# Mutating a minibinder against a YozE SAM-like domain protein

The starting design was a 64-residue minibinder, two helices joined by a loop, directed at a YozE SAM-like domain-containing protein from Lysinibacillus.

Target: MTFKQWLKQYVNDDSPIGDLARDNELDPYFPNTNSYNKMYDYLLSQNASYLCLQSFEKAWHLYKNGGIKMSFKNWLVNSSDYSKYGWLTVDIENDKTFPNTNNYFEMFNYLVKNNAGEMSKRLFKEAWEEYNN

Starting design: SNEEILKSLEAQFKALKQYLAGVMLALGGPWKVQDEKYQPDPDRLQYLQSEIKKYRRIVARERQ

Predicted structure:
Amino acid sequence: MTFKQWLKQYVNDDSPIGDLARDNELDPYFPNTNSYNKMYDYLLSQNASYLCLQSFEKAWHLYKNGGIKMSFKNWLVNSSDYSKYGWLTVDIENDKTFPNTNNYFEMFNYLVKNNAGEMSKRLFKEAWEEYNN
Amino acid sequence: SNEEILKSLEAQFKALKQYLAGVMLALGGPWKVQDEKYQPDPDRLQYLQSEIKKYRRIVARERQ
């Protein structure tokens, strides 16, 4: 199953991936291939917005993982920019007990329990908002 | 070669991550950095991540 074929399941989803899926359904020339570069270059050739390219990156990662949405922990460590979230990313990557769930309050309470600084708590809230967008 | 450049960039990024993990351990483990003075170097991290993304595309094109 190619990325284009897999993406069709999201055509009714109220989300950025859904927007990408709907645009893809209207575009018979979007490459039906699993070449990341061919699909990315096609989007560039169509003057795709930065937000569209970000949606493609997120959907591609989801597809490569067998269609299972990454947990916040895995997303932050593997998909996020280290420079953007600083020590939050370093701490989470190196803390085997950090919750691997998508429950905001469980993760935030973990930060409180472990005496995480105000900077780490602020960055977590920002990263959580990006992960859900 | 572009592949050699990519491998060098990936090695540099891995080394930087290992350095930061070492600093974390020296401070007593996770969640011990409370002082903003111990910020990672955001310009170096951003540079490496941007260049790795760029060269991954270049190398993939050369293999097509």

All structures and binding effects here are model predictions, and experiments might show otherwise.

Binder helix 1 lay along target Y82, W87 and V90, with a salt bridge from binder K17 to target E93. The loop set binder W31 among target L88, I92, F98, Y110 and L111, while helix 2 rested against target D81, Y82, S83, G86 and W87. Each candidate below carried mutations in the binder and was compared with the current lead.

## 1. R61K

R61K came with a loss in predicted complex formation. Binder R61, near the end of helix 2, had no stable target contact, and the lysine candidate could not be placed reliably. The contacts did not explain the loss, and the starting design remained the lead.

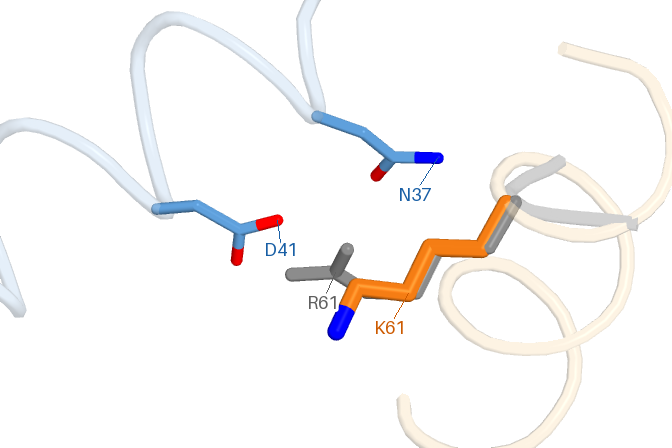
R61K laid onto the earlier pose near target N37 and D41, with the old side chain gray, the new one orange and target residues blue. The close-ups each come from a single predicted structure, whose polar contacts are dashed; the text goes by what most predictions agree on, which may be fewer bonds.

## 2. Q39D+P42F

In simulations, Q39D+P42F was predicted to bind more favorably than the current lead. In helix 2, binder Q39 had rested on target M119, whereas D39 only grazed target W87. Binder P42 had hardly reached target S83, but F42 lay against target G86 and W87, and the pose shifted. A ring covering glycine and tryptophan plausibly buried more nonpolar surface, though neither mutation was tested alone. Both were carried forward.

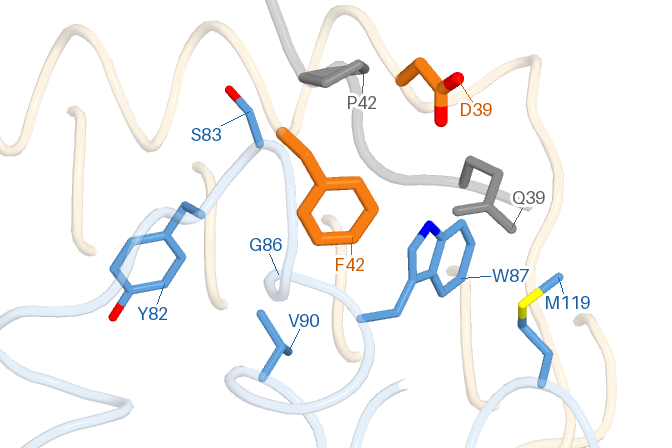
Q39D and P42F with target Y82, S83, G86, W87, V90 and M119.

## 3. Q49R+K53L

The Q49R+K53L candidate was predicted to bind worse than the current lead. In helix 2, binder R49 kept the glutamine's hydrogen bonds to the backbone of target V77 and N78 and added one to S80. Binder L53 lacked the lysine's faint contact with target N78 and S79, and binder R57 left target N37. Those losses may have outweighed the added bond. The pair was dropped.

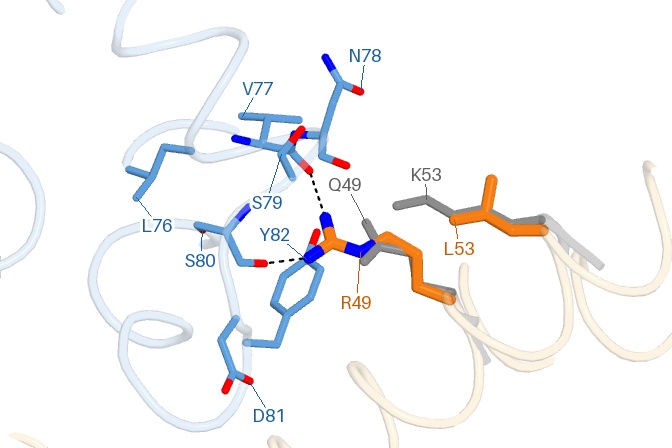
Q49R and K53L beside target residues L76 through Y82.

## 4. A21F+K32L

With A21F+K32L, the binder's modelled grip loosened greatly. F21 in helix 1 pressed on target V90 and N94, which alanine had only brushed, while L32 in the loop gave up most of the lysine's contact with target N115. Binder Q34 and Y38 also left target W87. Either the bulky ring or the loss of a polar loop residue may have unsettled the fit, and neither was kept.

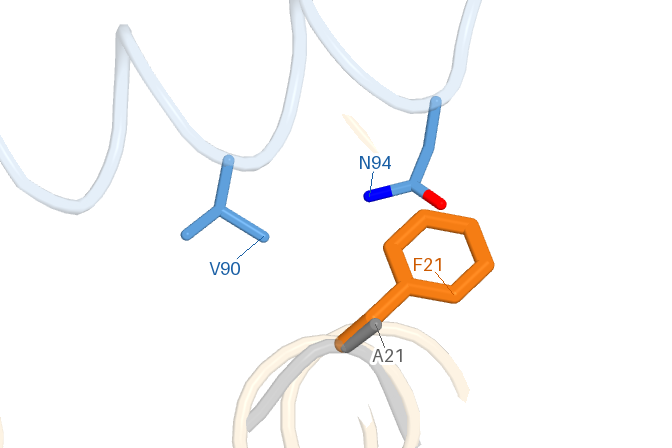
A21F near target V90 and N94, with the old binder laid onto the new pose.

## 5. W31F+Q46D

After W31F+Q46D, computed binding moved neither up nor down to any clear degree. Binder F31 retained the tryptophan's contacts with target I92, F98, L111 and A116, but not L88 or D95. In helix 2, binder D46 added hydrogen bonds to target S83 while sitting near the like charge of target D81. Gains and costs may have cancelled, and the lead was unchanged.

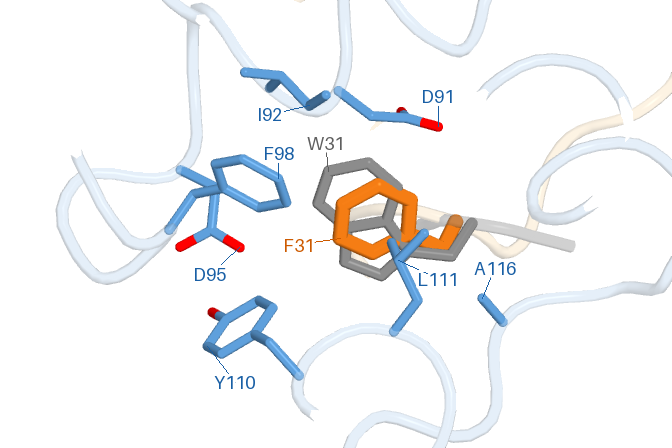
W31F among target D91, I92, D95, F98, Y110, L111 and A116.

## 6. D39Q+R61K

The model indicated that D39Q+R61K strengthened the interface. Restored binder Q39 hydrogen-bonded to the backbone of target S83, where the aspartate had merely skimmed target W87. Binder K61 lost the salt bridge that R61 had by then formed with target D41. Since R61K alone had hurt the starting design, glutamine's reach and hydrogen-bond donor were the likelier benefit, although the background differed. This candidate became the lead.

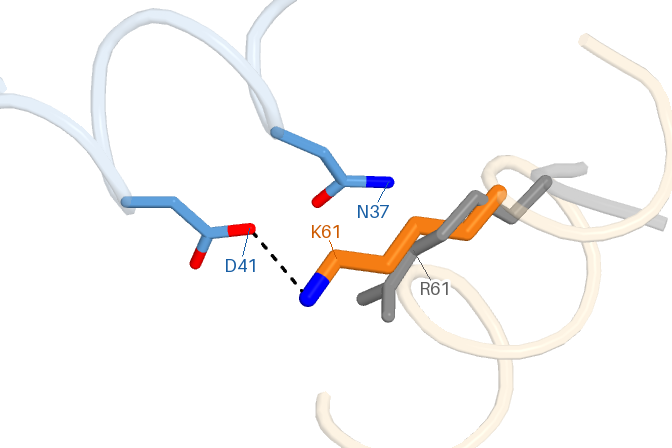
R61K near target N37 and D41.

## 7. W31F+Q34E+Q46D+Q49R

W31F+Q34E+Q46D+Q49R brought a gain in predicted complex formation. Binder F31 kept most of the tryptophan's hydrophobic neighbors. Binder E34 traded contact with target W87 for hydrogen bonds to the backbone of target E118 and M119. Binder D46 added bonds to target S83, and binder R49 bonded to the backbone of target V77 and S80 rather than V77 and N78. Binder L20 and V23 also settled onto target W87.

Charged side chains can be strong partners for backbone groups, which may have helped, but no single mutation could be credited. All four were carried forward.

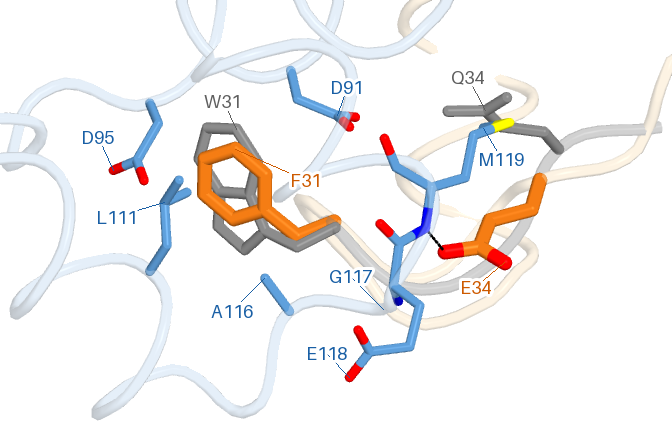
W31F and Q34E with target D91, D95, L111, A116, G117, E118 and M119.

## 8. K32Q+R49Q

Simulated in the complex, K32Q+R49Q was expected to bind far less favorably than the current lead. Binder Q32 kept the lysine's hydrogen bond to the backbone of target N115 but lost the one to N114. Binder Q49 lost the arginine's bonds to target V77 and S80, and binder L20 and V23 came off target W87. In this pose, the longer cationic side chains seemed better able to reach backbone carbonyls. Both mutations were dropped.

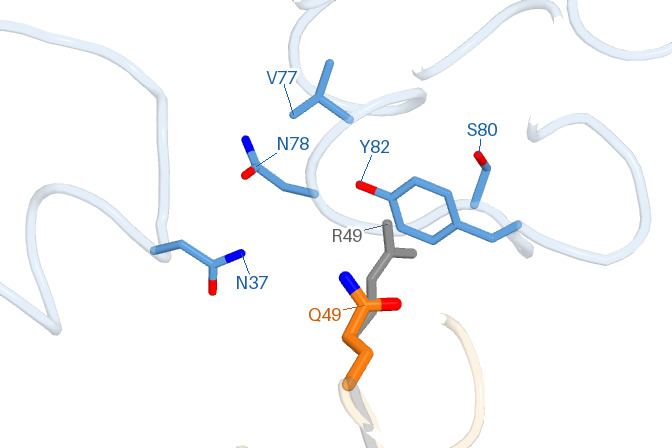
R49Q near target V77, N78, S80 and Y82, with the old binder laid onto the new pose.

## 9. P30E+F42I

Next to the current lead, P30E+F42I was predicted to bind far worse. Like the proline, binder E30 in the loop touched target D91 and D95, but it brought a negative charge close to D95. Binder I42 kept target Y82, G86 and W87 while falling short of V90. Charge repulsion, a looser loop and reduced hydrophobic cover were all plausible costs. The lead stood.

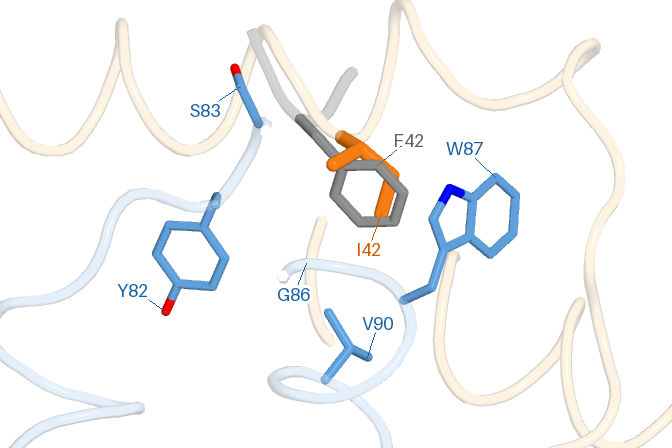
F42I with target Y82, S83, G86, W87 and V90.

## 10. F31Y+E34P+F42L+R49Q

The binder was altered by F31Y+E34P+F42L+R49Q, and its modelled hold became much weaker. Binder Y31 hydrogen-bonded to target D95 but lost target F98 and Y110. Binder P34 touched target W87 and gave up the glutamate's backbone bonds. Binder L42 lost target Y82 and V90, and binder Q49 kept only target Y82. Several anchors appeared to weaken together, and none of the mutations was kept.

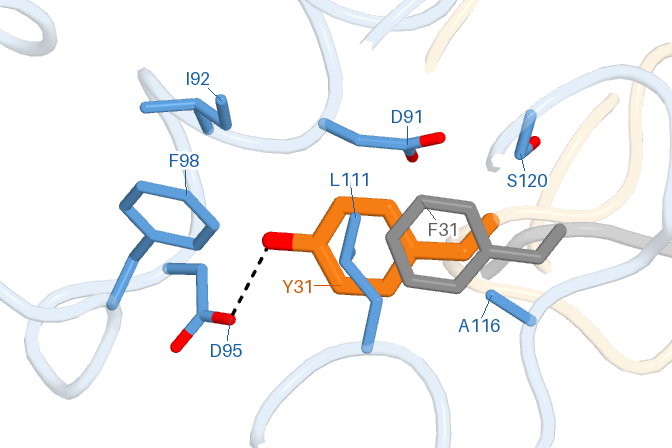
F31Y among target D91, I92, D95, F98, L111, A116 and S120, with the old binder laid onto the new pose.

## 11. F31Y+F42L

With F31Y+F42L, computed binding moved downward. Binder Y31 again gained a bond to target D95 while losing target F98 and Y110, and binder L42 touched only target G86 and W87. The new polar contact apparently did not repay the lost hydrophobic ones. The drop was smaller than in candidate 10, suggesting that E34P, R49Q or both had added to that loss. The lead was retained.

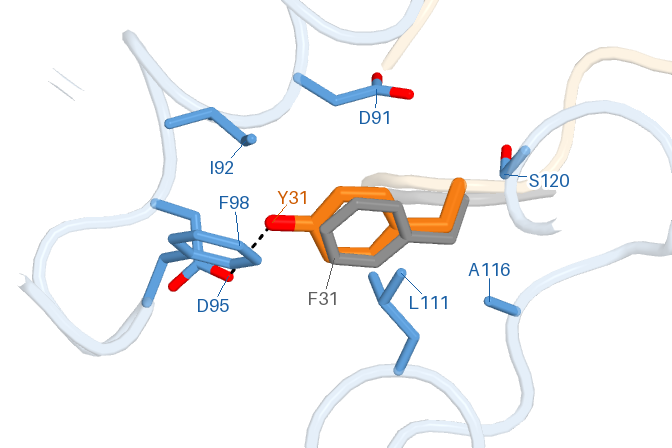
F31Y near target D95, F98 and L111, with the old binder laid onto the new pose.

## 12. P30K+R49W

According to the model, P30K+R49W greatly weakened the interface. Binder K30 formed a salt bridge with target D95 and a hydrogen bond to target Y110, but lost the proline's contact with target D91. Binder W49 scarcely reached target N78, forfeiting the arginine's backbone bonds and contact with target Y82. Losing those, or proline's rigidity, may have outweighed the favorable charge pair. The candidate was set aside.

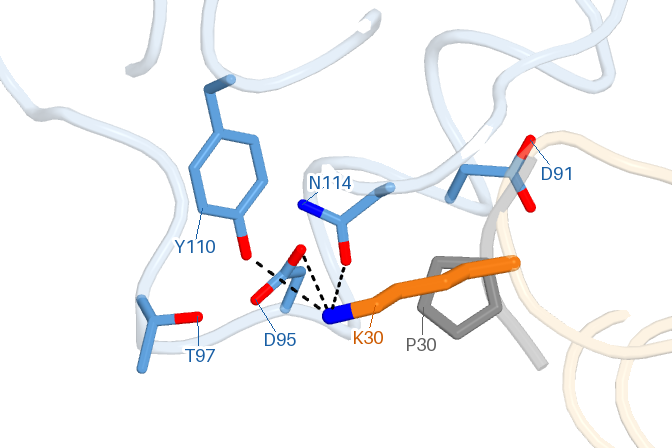
P30K with target D91, D95, T97, Y110 and N114.

## 13. L45P

L45P led to a loss in predicted complex formation. Binder P45 still touched target Y82, as the leucine had, but binder F13 left Y82 and binder L20 and V23 left target W87. Proline lacks the amide hydrogen that a helix relies on, so it probably distorted helix 2 and shifted helix 1 with it. Leucine was kept.

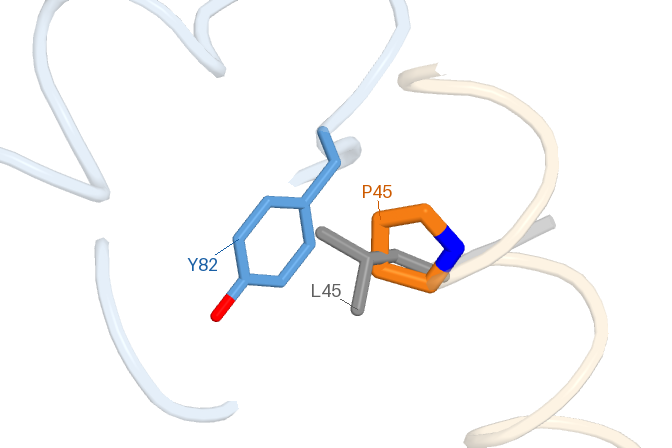
L45P beside target Y82, with the old binder laid onto the new pose.

## 14. F31I+F42M

In simulations, F31I+F42M was predicted to bind far less favorably than the current lead. Binder F31 had nestled among target I92, F98, Y110 and L111, and binder F42 had spanned target Y82 to V90. With both rings removed, no trustworthy pose emerged, so new contacts could not be read. Hydrophobicity without aromatic shape may have been insufficient at one or both sites. The lead stayed.

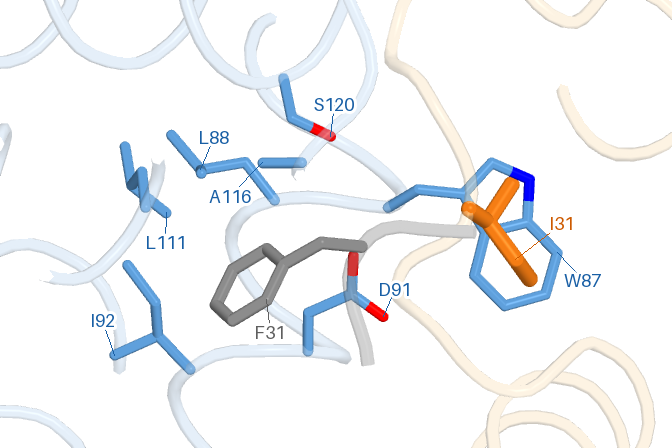
F31I laid onto the earlier pose, among target W87, L88, D91, I92, L111, A116 and S120.

## 15. L20A+A21S+V23L+Q39L

Compared with the current lead, L20A+A21S+V23L+Q39L was expected to bind far worse. In helix 1, binder A20 kept target V90 but lost W87, binder S21 gained a hydrogen bond to target N94, and binder L23 touched target W87 as valine had. Binder L39 exchanged the bond to target S83 for contact with W87, while binder F31 lost target F98 and Y110. The losses at positions 20 and 39 were plausible causes, but neither was isolated. All four mutations were dropped.

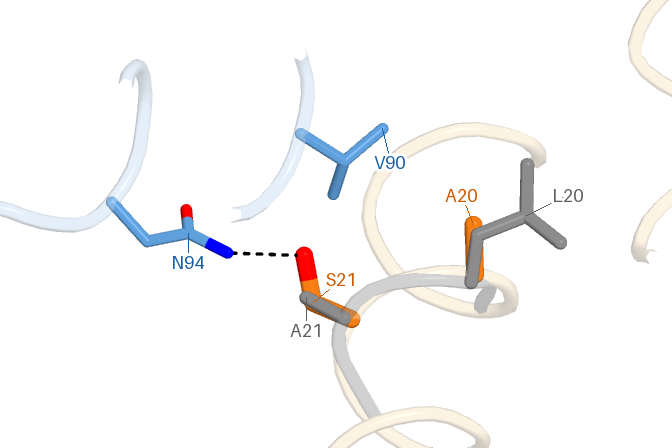
L20A and A21S near target V90 and N94, with the old binder laid onto the new pose.

## 16. M24S

M24S tightened the binder's modelled grip. In helix 1, binder M24 had rested on target N94, whereas S24 touched target W87 and hydrogen-bonded to target D91. Binder K17 also regained packing against target E93, although binder F31 lost target F98. A small hydroxyl side chain seemed to suit the nearby carboxylate better than a long nonpolar one. The mutation was kept.

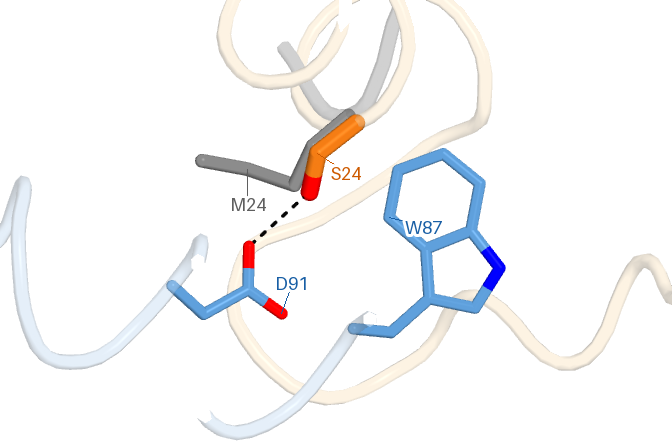
M24S with target W87 and D91, with the old binder laid onto the new pose.

## Final design and target preferences

Candidate 16 was the best overall, with a confidently modelled interface and predicted binding far better than the start. It carried M24S+W31F+Q34E+P42F+Q46D+Q49R+R61K.

Final design: SNEEILKSLEAQFKALKQYLAGVSLALGGPFKVEDEKYQPDFDRLDYLRSEIKKYRRIVAKERQ

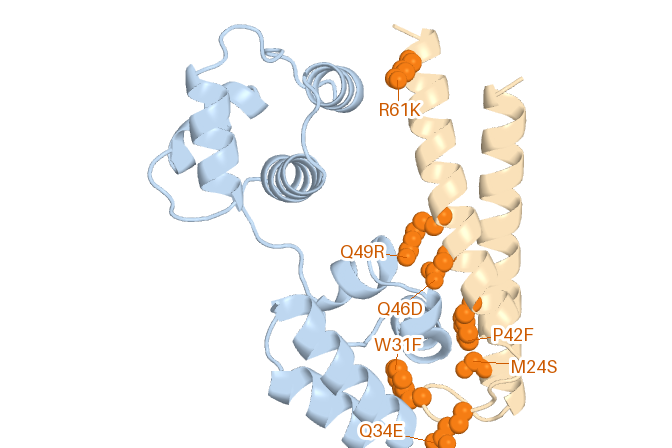
The final complex, with the target pale blue, the binder pale orange and side chains that differ from the start as orange spheres.

The predictions favored two aromatic anchors: binder F31 among target L88, I92, Y110 and L111, where tryptophan also served, and binder F42 across target Y82, G86, W87 and V90. Nonpolar binder F13, L20, V23 and L45 completed the cover of that stretch.

Around these, they favored polar side chains, often aimed at backbone groups. Binder K17 paired with target E93, S24 with target D91, E34 with target M119, Q39 and D46 with target S83, and R49 with target V77 and S80. Binder R57 and K61 met target D41, though K61 had no demonstrated benefit of its own. Only S24 was isolated as a predicted gain.

The predictions disfavored proline at binder position 45. They also disfavored, always in combination with other mutations, aliphatic replacements for either anchor, tyrosine at 31, either charge in place of P30, a bulky ring at 21, a smaller residue at 20, and removal of K32 or R49 once their backbone bonds had formed.